# Designing a nanobody against a streptococcal peptidase C26 domain protein

Target, a peptidase C26 domain protein from Streptococcus: MRQNKPILAICRGVQLVNVAFGGTLNQEIEGHWQGLPFGTSHSIETVDGSVVSKLFGKESQVNSVHRQSIKDLAPNFRVTAVDPRDQTVEAIESIDEHRIIGLQWHPEFLVNEEDGNLELFEYLLNEL

Starting nanobody binder, numbered sequentially along the chain: QVQLQESGGGLVQAGGSLRLSCAASGGTDNLDIMGWFRQAPGKEREFVAASIKQYGTTYYADSVRGRFTISRDNAKNTVYLEMNSLKPEDTAVYYCAAKRLDFDGFIIRLLELFWGQGTQVTVSS

Folding the sequences together gives this model.
Amino acid sequence: MRQNKPILAICRGVQLVNVAFGGTLNQEIEGHWQGLPFGTSHSIETVDGSVVSKLFGKESQVNSVHRQSIKDLAPNFRVTAVDPRDQTVEAIESIDEHRIIGLQWHPEFLVNEEDGNLELFEYLLNEL
Amino acid sequence: QVQLQESGGGLVQAGGSLRLSCAASGGTDNLDIMGWFRQAPGKEREFVAASIKQYGTTYYADSVRGRFTISRDNAKNTVYLEMNSLKPEDTAVYYCAAKRLDFDGFIIRLLELFWGQGTQVTVSS
Repeated sequence: MRQNKPILAICRGVQLVNVAFGGTLNQEIEGHWQGLPFGTSHSIETVDGSVVSKLFGKESQVNSVHRQSIKDLAPNFRVTAVDPRDQTVEAIESIDEHRIIGLQWHPEFLVNEEDGNLELFEYLLNEL
Repeated sequence: QVQLQESGGGLVQAGGSLRLSCAASGGTDNLDIMGWFRQAPGKEREFVAASIKQYGTTYYADSVRGRFTISRDNAKNTVYLEMNSLKPEDTAVYYCAAKRLDFDGFIIRLLELFWGQGTQVTVSS
């Protein structure tokens, strides 16, 4: 019997799942380290029909605190968001039964008083 | 088996207040999300409010923001909904929900979702 519980990987977690399934990383990138994860530093553009596009829309602002990024994506994933400035992969999702979503930013620190981070909550509650 | 027990519903006049409670029992480890949904006659169940323990955050539907307050007593595995300035549109069955999450560094495993039986809130005009 298969046991594929939904997984959300964030920040380093998305890099780890990519490598675990056979992908590779860029070891040193620039422009993706804002220091503390509070506030946003760049946009992402999402792929229509993806989970991330349903949650965050076609374009959104995100934070960034990483010096590595996905280089070669493992074959069981597709890219679902990029930073349009340099095409850095910012989100992935599995195309098989593993049910994995990966976000390169820290959505958990994008909190504000006006239902901030509702997108993360909707994913955590509704993903089955 | 996790069980969720709601209480505090009832009949109230428009402009009034109610406090709902939801106590979790039976294997309550890692019930990280606890919150409230509601379903009015002839409508789909809709989100009301939720708390995520790991991040210390709360979320509200736009229709209740500023009027409802969610709070949580982790020692009692209980979540509360303080409902103020109630309107006839708030009339619904209110359901408690809880979701188990497993945090492993930057990997989050999404586990079971539990529902209570619901408690009726009726707001008369």

Every structure here is computed, and each statement about binding rests on a prediction rather than a measurement.

## Trial 1: L111Y

L111Y leaves predicted affinity about the same, and the starting design remains the parent sequence. In the binder's CDR3, leucine and tyrosine both rest against target K5. A lysine's flexible hydrocarbon stem can probably accommodate either.

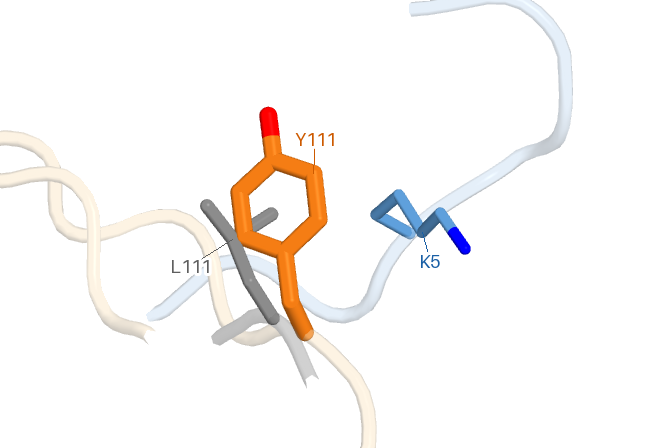
L111Y beside target K5, with the old side chain gray, the new one orange and target residues blue. Only one of the repeated predictions is pictured each time, with dashes for its possible hydrogen bonds; the text follows the consensus of the predictions, so the two can differ.

## Trial 2: I33T

I33T scores below the parent sequence and is dropped. In CDR1, isoleucine lies against the target's hydrophobic F121, L124 and L125, whereas threonine only grazes L125. A smaller, more polar side chain likely covers this helical patch less well.

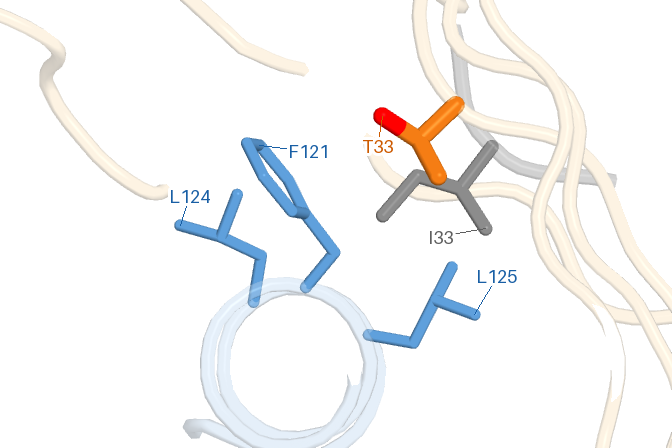
I33T with target F121, L124 and L125.

## Trial 3: I52M/I108H/L111A

I52M/I108H/L111A is predicted to destabilize the complex greatly and is discarded. In the parent sequence, CDR2's I52 meets target F121, while CDR3's L111 meets target K5. Binder I108 lies against target L8 and hydrogen-bonds with it backbone to backbone. Polar histidine may suit that spot poorly, but the variant cannot be placed reliably and the mutations cannot be judged separately.

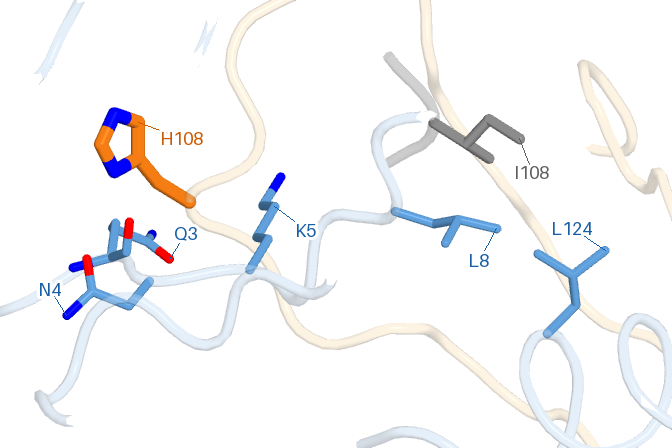
I108H, laid onto the earlier design's pose, with target Q3, N4, K5, L8 and L124.

## Trial 4: L101T

With L101T, predicted affinity is far lower, so the leucine stays. This CDR3 residue touches target L124, and the threonine variant has no dependable modelled position. Lost hydrophobic contact may contribute, as may a change in loop shape, but the contacts alone hardly explain so large a drop.

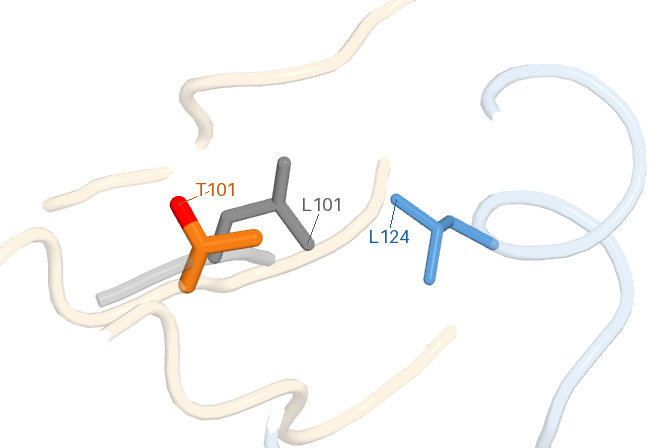
L101T with target L124.

## Trial 5: I33L/Y59W/K99R

I33L/Y59W/K99R is expected to be a stronger binder and becomes the parent sequence. Binder L33 keeps target L124 and L125 but lets go of F121. In CDR2, tryptophan retains tyrosine's contacts with target L118 and F121, giving up G116 and N117, including a hydrogen bond to the latter's backbone. In CDR3, K99 lay against target L124 and L125 and hydrogen-bonded to the E127 backbone; arginine instead bonds to the backbones of L124 and N126.

Its guanidinium group is well suited to carbonyls at the end of a helix. Elsewhere, CDR3 gains contacts with target V17, N126 and L128, while binder F47, A50 and I52 ease away from target F121. No single mutation can take the credit.

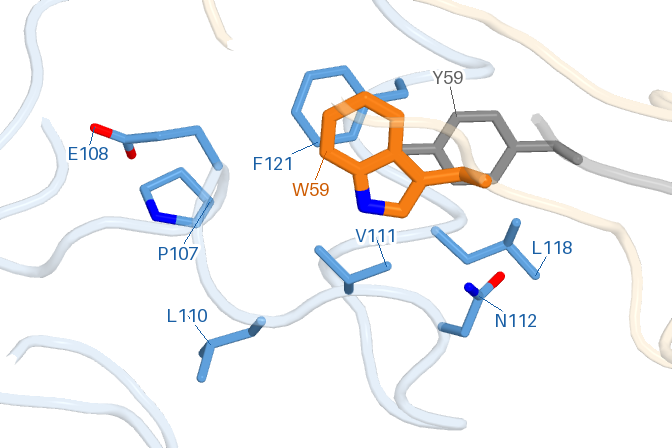
Y59W with target P107, E108, L110, V111, N112, L118 and F121.

## Trial 6: N30G/T57G

Under N30G/T57G the modelled interface improves, and both mutations are carried forward. CDR1 position 30 has no persistent target contact before or after. In CDR2, T57 pressed against target V111, whereas glycine only brushes E108 and V111.

Binder W59 gains a hydrogen bond to the target's L110 backbone, and binder F37 and R99 reach target N126 and L128, respectively. Removing the threonine side chain may let W59 settle, although N30G could also contribute.

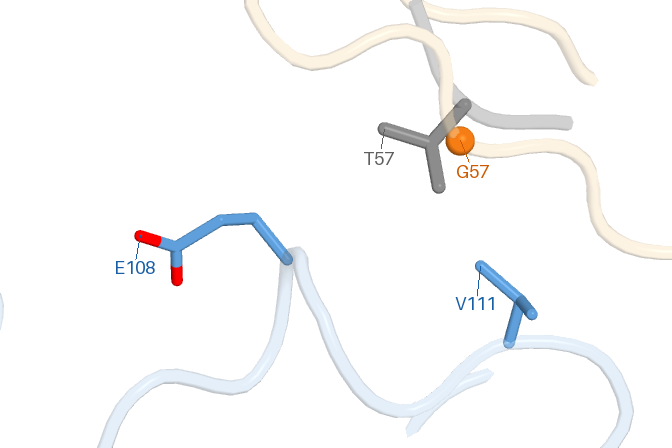
T57G with target E108 and V111.

## Trial 7: R99K/F106V/L113V

R99K/F106V/L113V scores far below the parent sequence and is rejected. The variant has no trustworthy placement, and all three mutations shorten CDR3 side chains that engage the target. Binder R99 and L113 hold the target's C-terminal end, while F106 lies against target I10, R12 and H106 and forms a backbone hydrogen bond with I10. Reduced reach at any of these sites could be responsible.

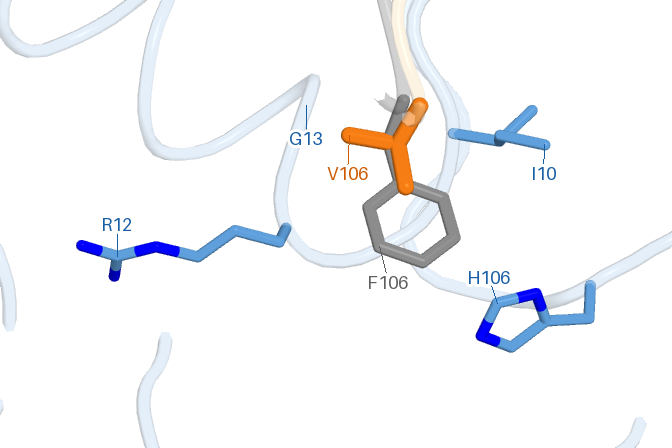
F106V with target I10, R12, G13 and H106.

## Trial 8: R99F/I108F

R99F/I108F is expected to be a much weaker binder and is set aside. Phenylalanine cannot supply binder R99's side-chain hydrogen bonds to the target's L124 and N126 backbones. At binder position 108, a ring may crowd the pairing with target L8. Both explanations are tentative, since the variant's position on the target is uncertain.

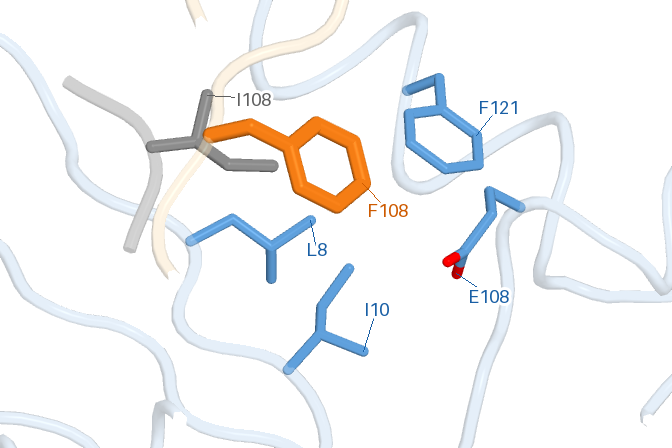
I108F with target L8, I10, E108 and F121.

## Trial 9: G35V/T58R

The modelled interface deteriorates sharply with G35V/T58R, and neither mutation is kept. In CDR1, valine turns glycine's glancing contact with target L125 into a close one. CDR2 position 58 only skims target V111 and N112 with either side chain.

Contacts grow around target F121 and L124, but binder F37, F47 and W59 lose target N126, E122 and E108, respectively. Added bulk may displace the helix, though the arginine's role is unresolved.

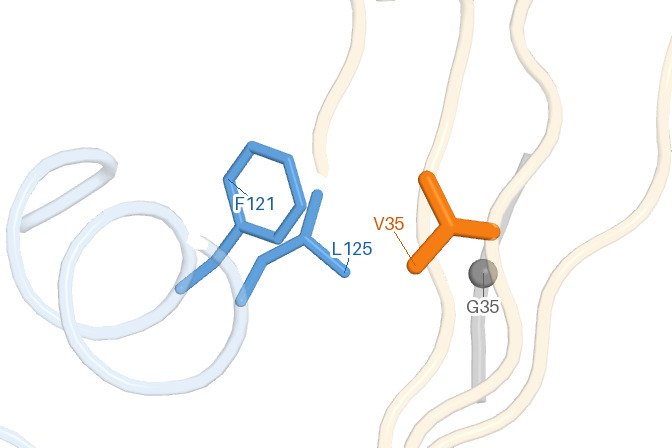
G35V with target F121 and L125.

## Trial 10: Q54R

Q54R lowers predicted affinity, so the parent sequence stands. Neither glutamine nor arginine at this CDR2 position makes lasting contact with the target, and the contacts do not explain the result.

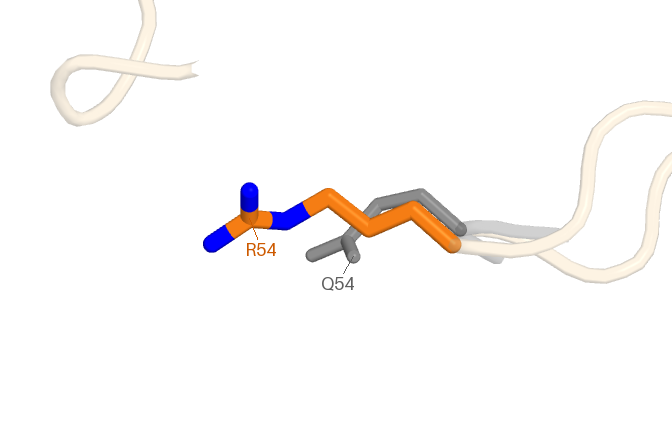
Q54R, with no target residue close enough to be drawn.

## Trial 11: A50I/F106L

A50I/F106L is predicted to destabilize the complex considerably and is not retained. In CDR2, alanine just reaches target L125, while isoleucine presses against both F121 and L125. Binder L106 preserves the backbone bond to target I10 and the contacts with I10 and H106, but loses R12.

Despite new contacts elsewhere, binder W59 loses its hydrogen bond and R99 loses target L128. Crowding at position 50, loss of the ring at 106, or both may be the cause.

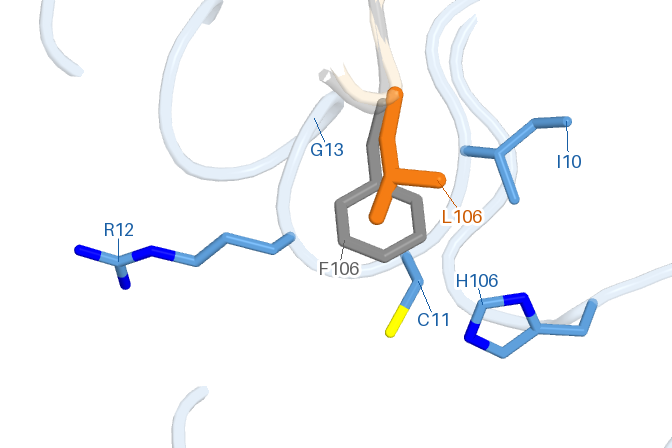
F106L with target I10, C11, R12, G13 and H106.

## Trial 12: I107Q

I107Q scores far below the parent sequence, which keeps its isoleucine. This CDR3 side chain fits against target G13 and V17, a helical surface offering little to a polar amide. Glutamine probably gives up hydrophobic burial without compensation, although the variant yields no reliable arrangement to inspect.

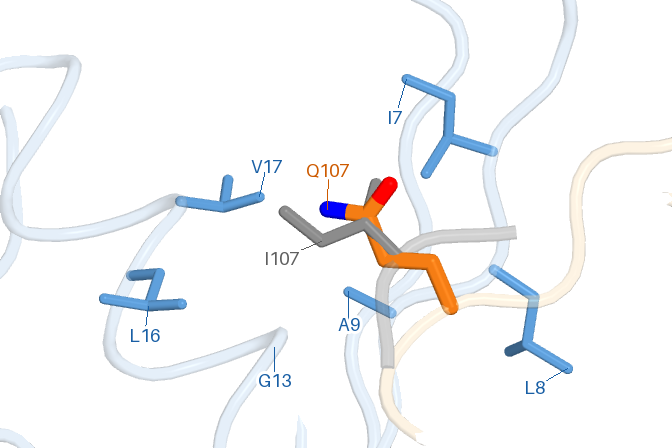
I107Q with target I7, L8, A9, G13, L16 and V17.

## Trial 13: G57H

For G57H, predicted affinity is much lower, and glycine is retained. The binder's histidine goes beyond glycine's light contacts, meeting target V111 and hydrogen-bonding to the E108 backbone. However, binder W59 loses target E108 and its bond to L110, and R99 loses target L128.

That W59 bond was also absent with threonine at 57. A side chain here apparently interferes with the tryptophan's placement, costing more than it adds.

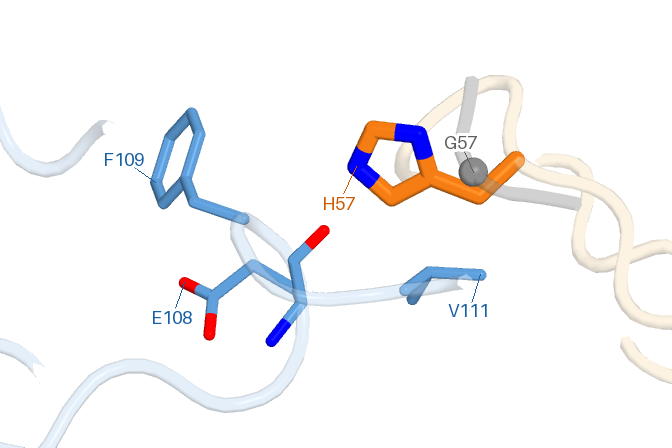
G57H with target E108, F109 and V111.

## Trial 14: L110A/L111D

L110A/L111D is expected to bind far more weakly and is discarded. Binder A110 keeps the contact and backbone bond with target P6, but no longer reaches L124 or L128. Binder D111 replaces leucine's contact with target K5 by a salt bridge. Binder W59 again loses its hydrogen bond. An exposed charge pair probably cannot repay the lost hydrophobic contact, though neither mutation is tested alone.

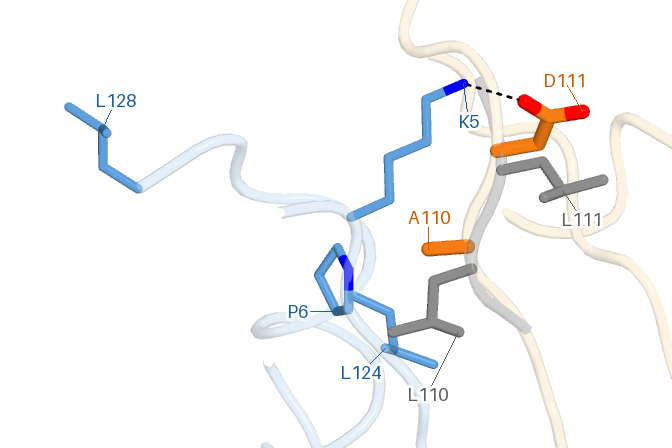
L110A/L111D with target K5, P6, L124 and L128.

## Trial 15: R109I

R109I scores about level with the parent sequence and is not adopted. In CDR3, arginine grazes target P6 and I7, while isoleucine leans against K5. Tolerance of such different chemistry suggests that this side chain contributes little.

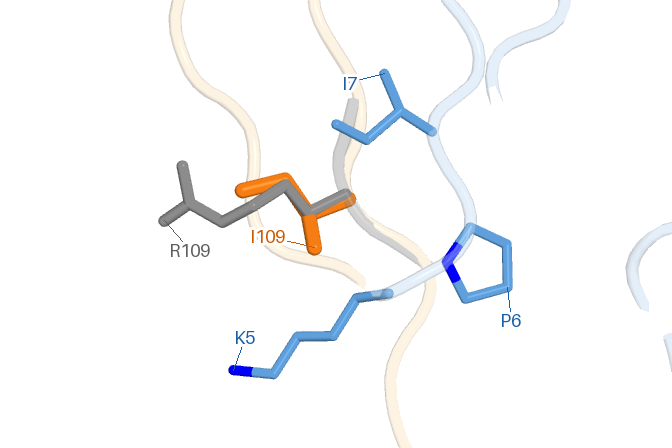
R109I with target K5, P6 and I7.

## Trial 16: G35I/F106E/L110Y

With G35I/F106E/L110Y, the modelled interface deteriorates severely, and the parent sequence is unchanged. No convincing placement emerges, so the causes are conjectural. Binder I35 adds bulk beside target L125, E106 puts a charge where a ring met target I10, R12 and H106, and Y110 may overfill the space among target P6, L124 and L128.

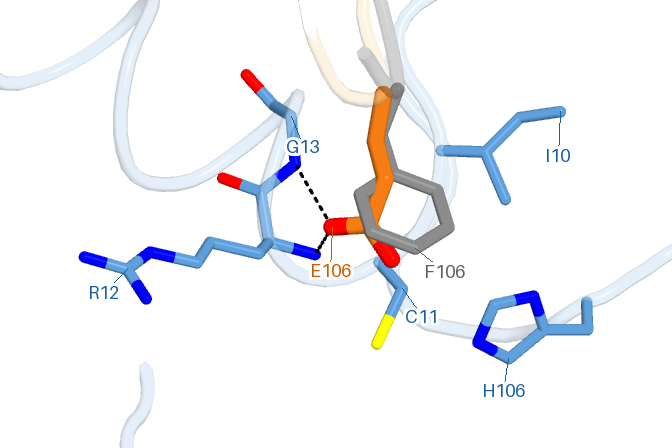
F106E with target I10, C11, R12, G13 and H106.

## Trial 17: I52L

I52L is predicted to stabilize the complex and gives the new parent sequence. In CDR2, isoleucine lightly touches target F121, and leucine lightly touches both F121 and E108. Meanwhile, the binder's framework R65 gains a salt bridge with target E113. Moving the side chain's branch point may subtly reseat CDR2, making the benefit largely indirect.

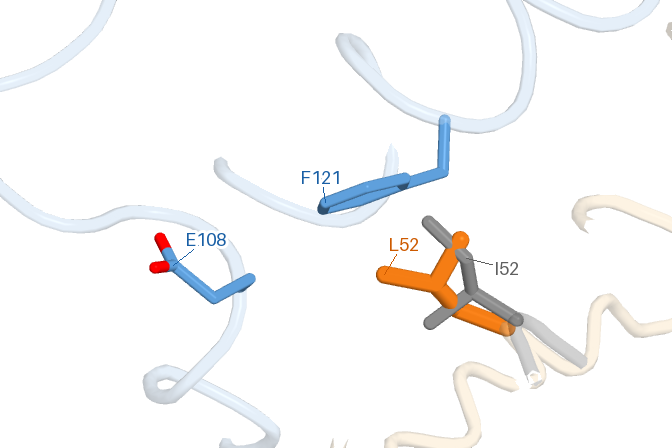
I52L with target E108 and F121.

## Trial 18: F106Y

F106Y makes no appreciable difference to predicted affinity, so phenylalanine stays. The binder's tyrosine preserves the backbone bond to target I10 and the contacts with I10, R12 and H106. The shared aromatic ring seems to be what matters, with the hydroxyl merely tolerated.

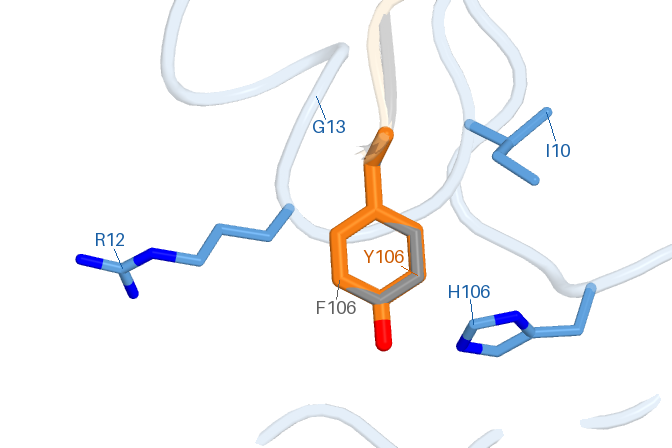
F106Y with target I10, R12, G13 and H106.

## The final design

The best design comes from trial 17 and carries N30G/I33L/I52L/T57G/Y59W/K99R. It scores far above the starting design, and its interface is predicted with confidence.

Final sequence: QVQLQESGGGLVQAGGSLRLSCAASGGTDGLDLMGWFRQAPGKEREFVAASLKQYGGTWYADSVRGRFTISRDNAKNTVYLEMNSLKPEDTAVYYCAARRLDFDGFIIRLLELFWGQGTQVTVSS

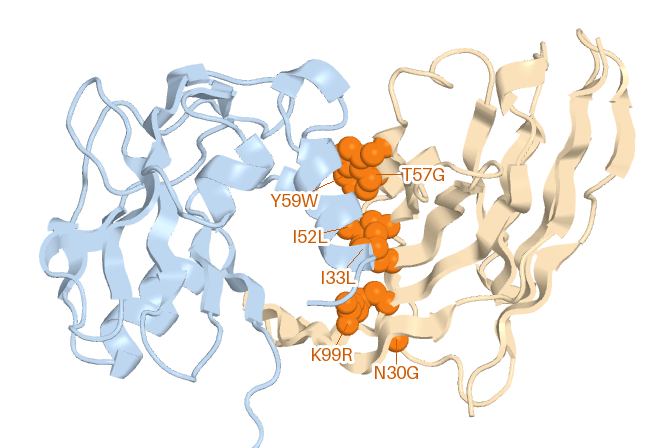
The whole final complex, with the target pale blue, the binder pale orange and side chains that differ from the start as orange spheres.

## What this target wants from a binder

The predictions favor a CDR3 that pairs with the target's N-terminal strand: binder positions 106, 108 and 110 form backbone bonds with target I10, L8 and P6. They favor an aromatic ring at binder 106, isoleucine at 107 and 108, and leucine at 101 and 110, although the evidence for 108 and 110 comes from combined mutations. Positions 109 and 111 are more permissive.

Along the target's C-terminal helix and tail, the preferred binder offers hydrophobic L33, F37, F47, W59 and L113, with R99 bonding to the backbone. Glycine at 57 appears to leave room for W59, and leucine at 52 accompanies a salt bridge from binder R65 to target E113.

The predictions argue against polar replacements at binder 33, 101 and 107, arginine at 54 and bulk at 57. Less certainly, they disfavor enlarging 35 or 50. A new local contact is no assurance of higher predicted affinity when it disturbs the contacts around it.